The target is replication factor A protein 3 from Bdelloidea, possibly a single domain of it: MTHHYRINGSMIQQFSGKPVSIIGTVSKVHPSGNVLDLETSDQQHIVVRSSDHIVDVSPGNIIEVLGEVDNRNQIACDTIVTFESEQTANFDMDMYNQAVMLFQHYPQDYLVNL

The starting nanobody, numbered sequentially along its chain, is: QVQLQESGGGLVQAGGSLRLSCTVSGRNFLFLPMGWFRQAAGKGREFVAAMMPLFNLSYHTDSVKGRFTISKDSAKNTMYLQMNSLKPEDTAVYYCAHGNPLSAYLSEEEAENWGQGTQVTVSS

The predicted pose of the binder on its target:
Amino acid sequence: MTHHYRINGSMIQQFSGKPVSIIGTVSKVHPSGNVLDLETSDQQHIVVRSSDHIVDVSPGNIIEVLGEVDNRNQIACDTIVTFESEQTANFDMDMYNQAVMLFQHYPQDYLVNL
Amino acid sequence: QVQLQESGGGLVQAGGSLRLSCTVSGRNFLFLPMGWFRQAAGKGREFVAAMMPLFNLSYHTDSVKGRFTISKDSAKNTMYLQMNSLKPEDTAVYYCAHGNPLSAYLSEEEAENWGQGTQVTVSS
């Protein structure tokens, strides 16, 4: 499957072992350089781990993390998207969270057809 | 079905500017990640820039950062690529594409639909 499930922090346990996409705010980059703490769209706190050194990410950045939920409810990260900082000043995380929750309750084509 | 139509390509001198347009039909594009790829002659198709229109989040490949700007006009269901300070190495067929809802990540593998392409040629 090339598609990642769009989730928030509250959904992480139900997606154990599955490919997921999550948008959040970086709260900490750990000194090892391969782990970060992310505040999710529903204000949960999660750990993201990478096999590679994470570069060009700082606390306060809004990022998208694509990876797999592991057996500790952390994300084993494959890809990080870092957005242009001037655009993130107006990003509505609460609206994004509502869209994620709505997406889980309705068929995918309903959201894109509206 | 989503259909994508690019326009705005052409011949321009190095240092010049062009604005490409991608008009989306068949669907409201607001929830779809939208982006631009390009393919130079004899090369693979490479990522240029993408955005999530509803949330105004965007990102660019390093080689165009600061020179290219992706934007939208929601009333026209249209995405734009403003290309400034053009270089001969920007010469390519430019394609617009869309990906899966609620993710900003757009790769050639993730793209679901493509436009037909518009040629941009930058002369030295």

All structures and outcomes here are computational predictions, not measurements.

The first candidate, A104Q in CDR3, scores far below the starting design. Ala104 packs against the target's Phe83, with its backbone hydrogen-bonded to Glu64. Glutamine lies against the target's His4 and Leu66 instead, and the pose shifts, suggesting that the longer side chain does not fit this arrangement.

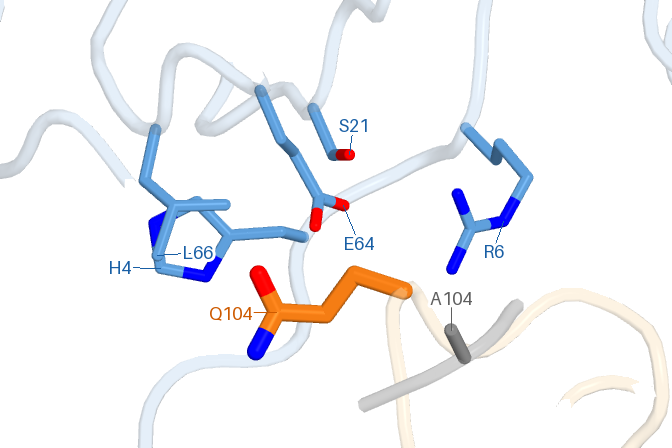
A104Q near the target's His4, Arg6, Glu64 and Leu66, with the old side chain gray, the new one orange and target residues blue. Each close-up shows one of several predicted models, with close polar atoms joined by dashes; the text counts only contacts that most of the models share.

Together, R27W, S58Y and E110S are predicted to impair binding severely. No reliable pose emerges, so the cause is unclear. Binder Arg27 and Glu110 only graze the target, whereas Ser58 in CDR2 hydrogen-bonds to its Glu84 and Gln87.

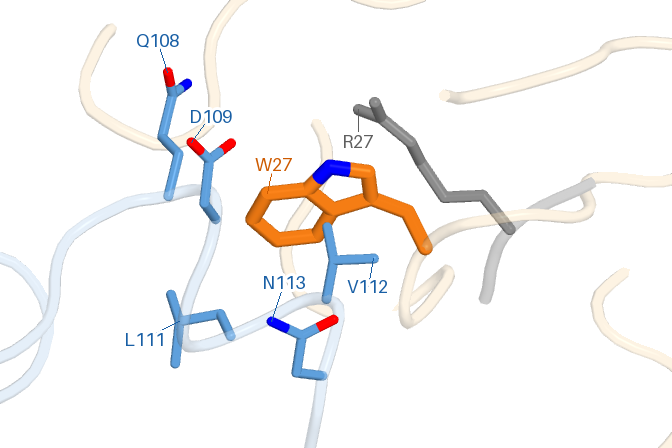
R27W near the target's Leu111, Val112 and Asn113.

The CDR3 pair L102E and S103E is computed to be highly unfavorable, and the model cannot place the binder with confidence. Binder Leu102 normally lies against the target's Tyr96, Ala99, Val100 and Phe103, and Ser103 hydrogen-bonds to its Glu64. Carboxylates probably suit neither a hydrophobic patch nor an acidic neighbor.

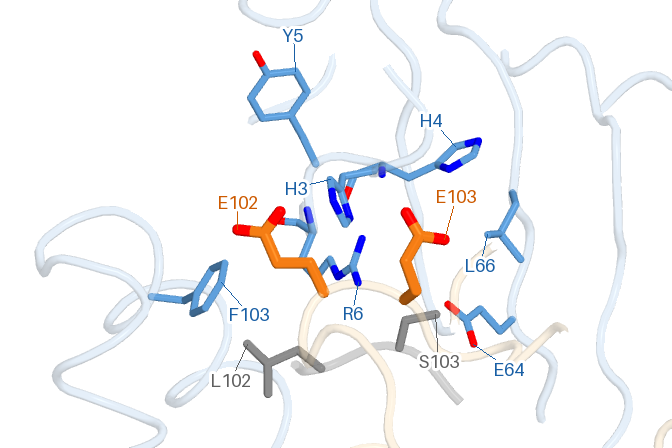
L102E and S103E, overlaid on the earlier pose, near the target's Arg6, Glu64 and Phe103.

Combining M52L, S103Y and A104Q is predicted to improve binding, and this becomes the parent sequence. The pose shifts. Tyr103 gives up serine's bond to Glu64 and lies along the target's His3, His4 and Tyr5, while binder Gln104 pairs backbones with His4 and hydrogen-bonds to Glu64. In CDR2, Leu52 meets the target's Arg6, where methionine made little contact. Since A104Q alone fared badly, its effect appears to depend on the accompanying replacements.

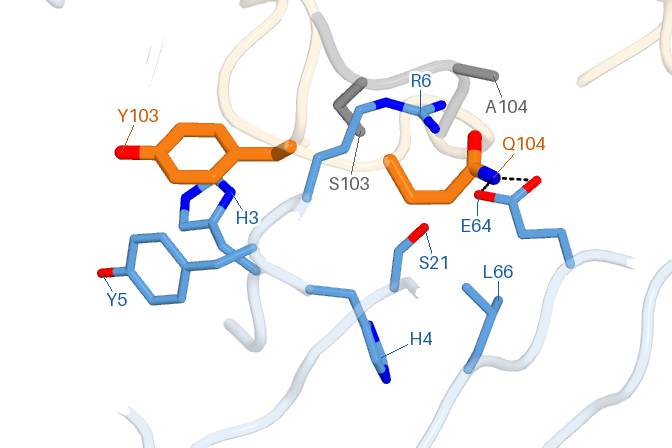
S103Y and A104Q, with the old binder overlaid on the new pose, beside the target's His3 to Arg6 and Glu64.

F55V in CDR2 comes out ahead in the prediction and is carried forward. Valine loses the target's Ala99 but keeps Phe91, Met95 and Tyr96, and adds a backbone hydrogen bond to Asp92. The smaller side chain may let the loop settle closer, as binder Leu52 and Leu54 now pack against Tyr96 and Met95, respectively.

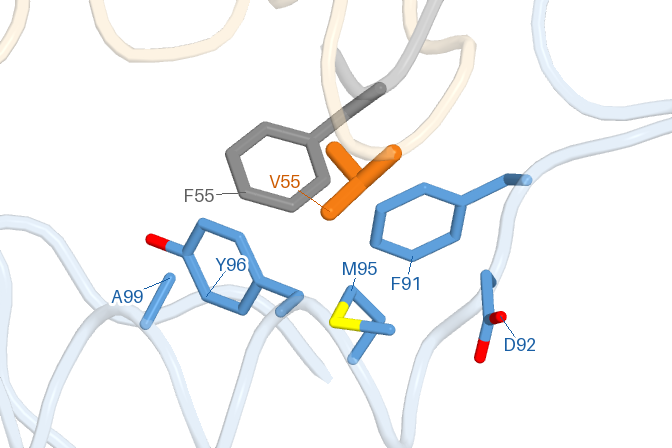
F55V among the target's Phe91, Asp92, Met95 and Tyr96.

With Y103M, the design is expected to be a much weaker binder than the parent sequence. Methionine still touches the target's His3 and Tyr5 but not His4. A flexible chain may substitute poorly for a flat ring against these aromatic residues.

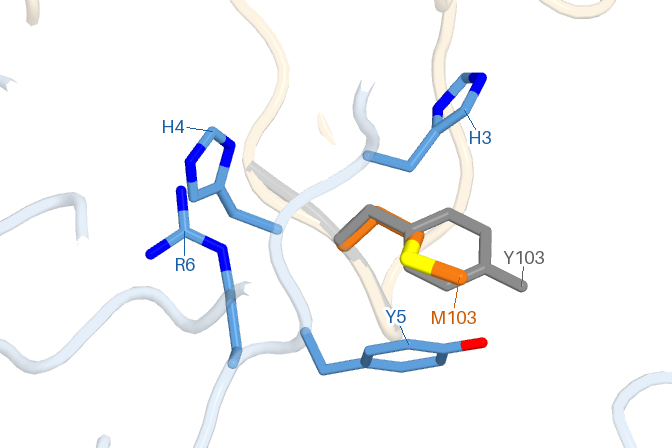
Y103M beside the target's His3, His4 and Tyr5.

Y103S, a return to the original residue, scores far below the parent sequence. The backbone bond to the target's Arg6 survives, but the packing along His3 to Tyr5 disappears. This isolates the tyrosine side chain as important in the current design.

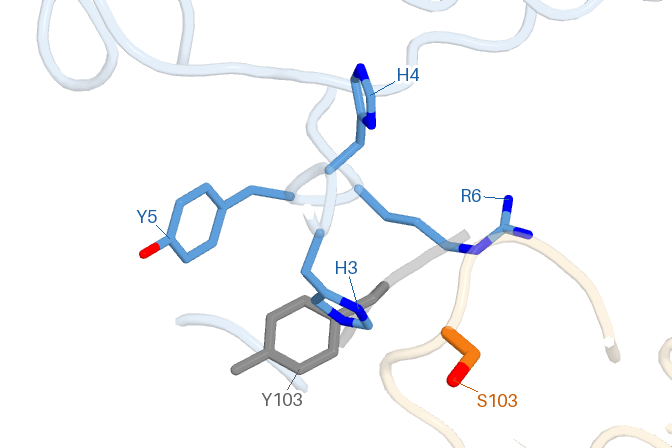
Y103S beside the target's His3 to Arg6.

N56G in CDR2 is computed to be strongly unfavorable. Asn56 rests on the target's Asn90 and hydrogen-bonds to its backbone, while glycine makes no lasting contact. The bond from Val55 to the target's Asp92 also goes, so asparagine probably steadies this stretch of loop.

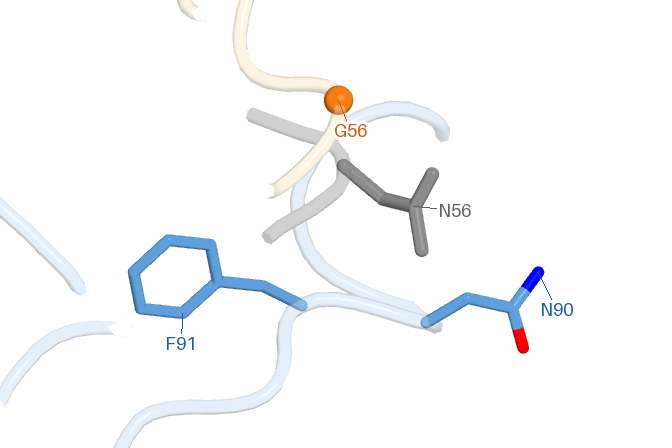
N56G near the target's Asn90 and Phe91.

The candidate carrying R27H and Y103E falls far behind in the prediction. In CDR1, histidine keeps Arg27's contact with the target's Leu114 but loses its bonds to the backbone of Tyr110 and Asn113. Glu103 hydrogen-bonds to the target's His3 but leaves His4 and Tyr5. Either loss could contribute.

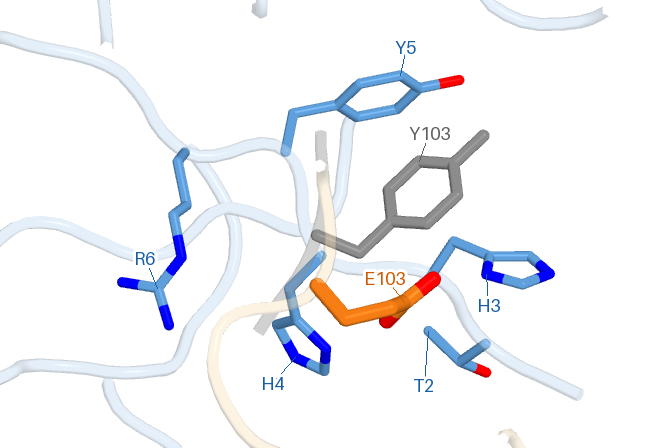
Y103E beside the target's Thr2 to Arg6.

Y103Q with Q104E is predicted to impair binding greatly. Gln103 likewise bonds to the target's His3 without covering His4 or Tyr5. Glu104 loses the backbone pairing with His4 and the packing against Ser21 and Glu64, possibly because the two glutamates repel.

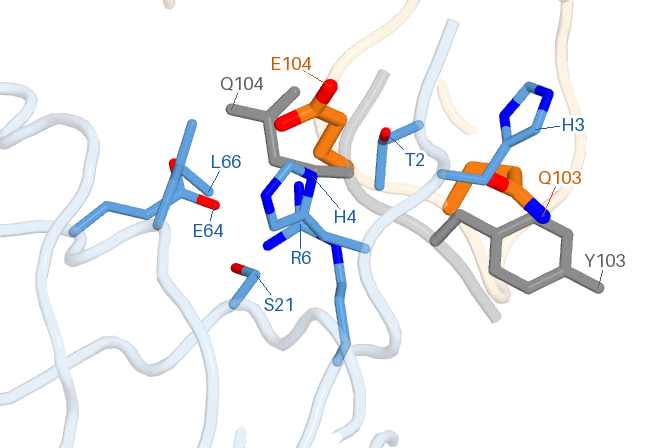
Y103Q and Q104E near the target's His3, His4, Ser21 and Glu64.

R27F scores below the parent sequence. Phenylalanine packs against the target's Tyr110, Leu111 and Leu114, but cannot donate arginine's hydrogen bonds to the backbone there. The added hydrophobic contact apparently does not make up for them, and Val55 also loses its bond to the target's Asp92.

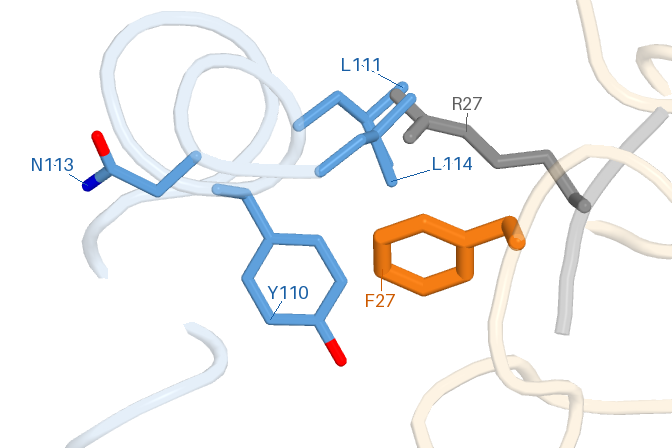
R27F near the target's Tyr110, Leu111, Asn113 and Leu114.

R27P plus Y103I is expected to give a weaker binder. Proline drops the contacts with the target's C-terminal tail, while isoleucine retains those with His3, His4 and Tyr5. That coverage may be why the setback is milder than for the other substitutes for Tyr103 so far, though the two replacements cannot be separated.

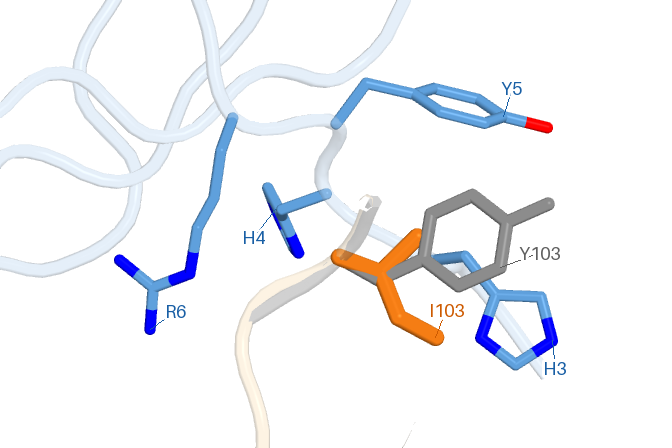
Y103I beside the target's His3, His4 and Tyr5.

F31L, S58A and G99P together come out far behind in the prediction, without a dependable pose. In the parent sequence, Phe31 touches the target's Phe103, Ser58 bonds through its backbone to Gln87, and Gly99 has no stable contact. Proline could distort CDR3, but the contacts do not identify a cause.

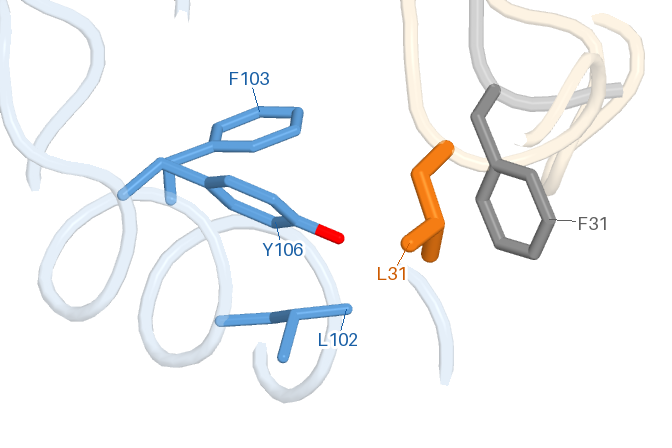
F31L near the target's Leu102, Phe103 and Tyr106.

Y103N is computed to be very unfavorable. Asparagine hydrogen-bonds to the target's His3 but loses both the packing and the backbone bond to Arg6. A polar link to His3 again seems a poor exchange for the ring.

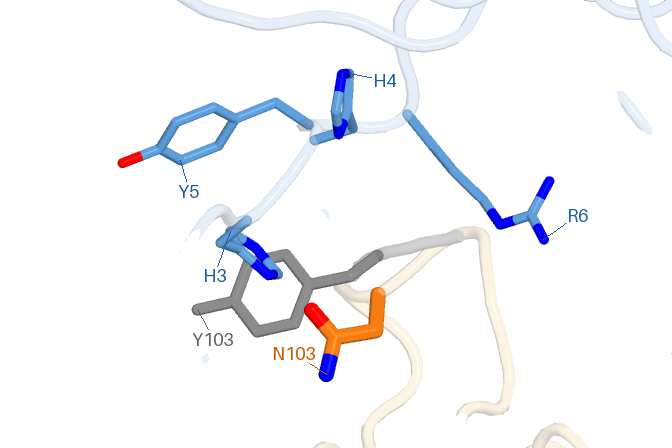
Y103N beside the target's His3 to Arg6.

The combination of Y59Q, P101L and Y103K scores far below the parent sequence and yields no trustworthy pose. Besides Tyr103, it removes Pro101, which touches the target's Phe103, and Tyr59, which bonds to its Arg6 and Glu64 while resting on Val81 and Phe83. No single replacement can be blamed.

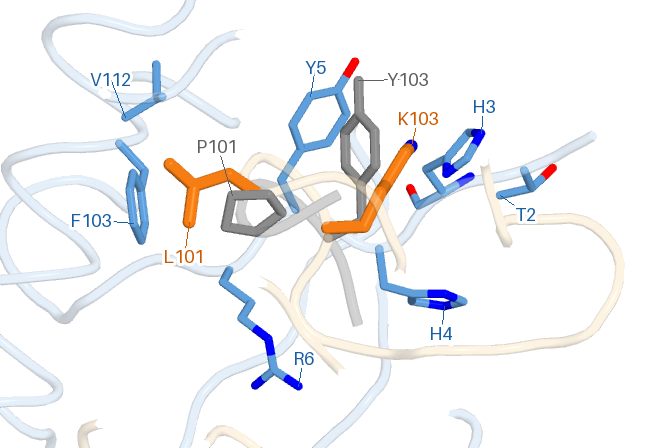
P101L and Y103K, overlaid on the earlier pose, near the target's His3 to Arg6 and Phe103.

V55Q is predicted to impair binding sharply, leaving the pose unresolved. The target's Phe91, Met95 and Tyr96 accommodate valine or phenylalanine, so a polar amide is probably ill suited to this hydrophobic site.

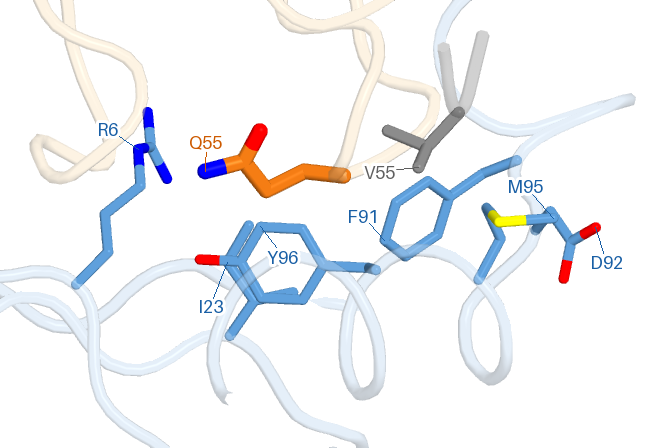
V55Q, overlaid on the earlier pose, near the target's Phe91, Met95 and Tyr96.

With F31L, V55F and N56D, the candidate comes out behind in the prediction. Leu31 still touches the target's Phe103. Phe55 regains Ala99 but forfeits the backbone bond to Asp92, and Asp56, whose side chain cannot donate a hydrogen bond, leaves Asn90. The CDR2 changes are the likelier cause, given the earlier results at both positions.

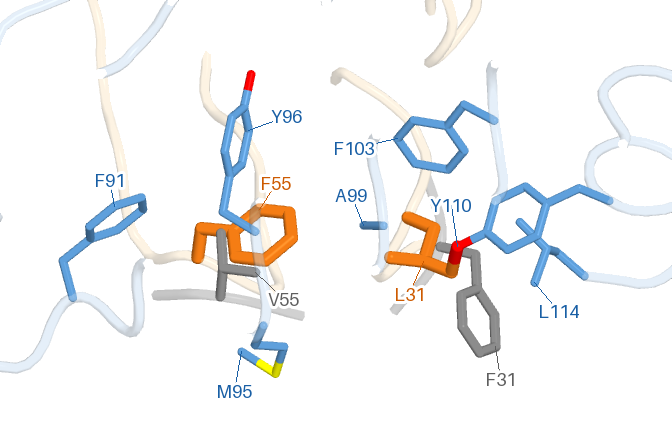
V55F and F31L near the target's Phe91, Met95, Ala99 and Phe103.

Y103T is expected to make a far weaker binder. Threonine keeps the target's His3 and the backbone bond to Arg6 but seems too small to cover His4 and Tyr5. Binder Gln104 also loses its packing against Ser21 and Glu64.

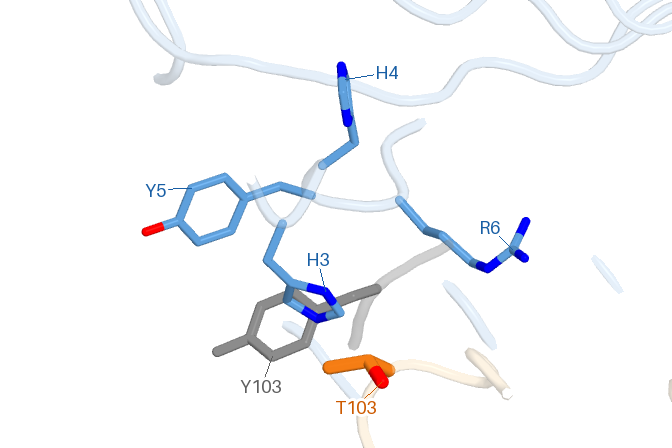
Y103T beside the target's His3 to Arg6.

S58R with E112L is computed to be favorable and is kept. Where serine offered only a backbone bond to the target's Gln87, arginine also packs against that residue and hydrogen-bonds to the backbone of Glu86 and Ala89, whose carbonyls suit a long donor. In CDR3, Leu112 meets the target's Leu114, where glutamate had no steady partner. Either or both may account for the gain.

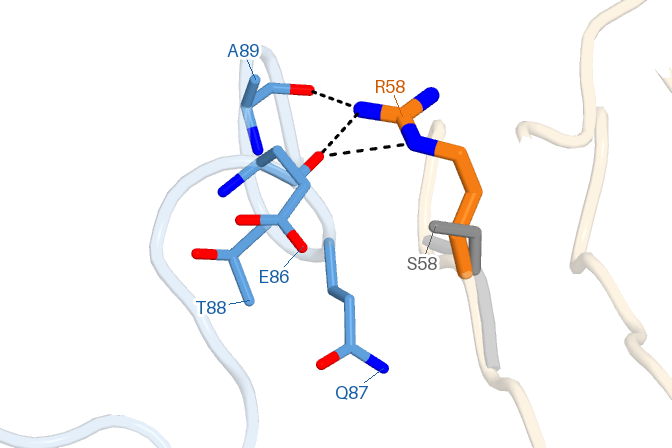
S58R beside the target's Glu86 to Ala89.

The best design overall carries M52L, F55V, S58R, S103Y, A104Q and E112L, and scores far above the start, with a confidently predicted interface: QVQLQESGGGLVQAGGSLRLSCTVSGRNFLFLPMGWFRQAAGKGREFVAAMLPLVNLRYHTDSVKGRFTISKDSAKNTMYLQMNSLKPEDTAVYYCAHGNPLYQYLSEEEALNWGQGTQVTVSS

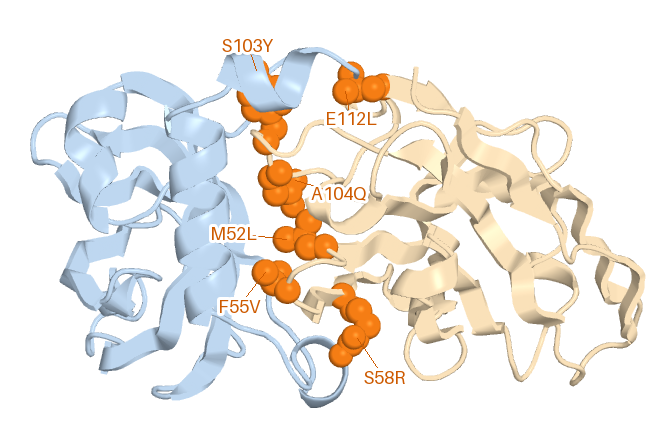
The final complex, with the target pale blue, the binder pale orange and the replaced side chains as orange spheres.

The predictions favor a binder that grips this target mainly through CDR2 and CDR3. Position 103 does best with tyrosine spread along the target's His3 to Tyr5, while small, polar, charged or flexible substitutes fare poorly. Beside it, glutamine at 104 pairs with the target's backbone, but is favored only in company with that tyrosine. Binder Leu102 and Tyr59, never replaced alone, cover the target's Phe103 helix and its Glu64, Val81 and Phe83 surface, respectively.

In CDR2, the predictions prefer a compact hydrophobic residue at 55 against the target's Phe91, Met95 and Tyr96, and asparagine at 56 to engage Asn90. Arginine at 27 and 58 supplies hydrogen bonds to the target's backbone, and leucine at 112 contacts its tail, though the evidence for 58 and 112 is joint. They argue against a polar side chain at 55, glycine at 56, acidic residues across 102 to 104, and trading the hydrogen bonds at 27 for hydrophobic bulk.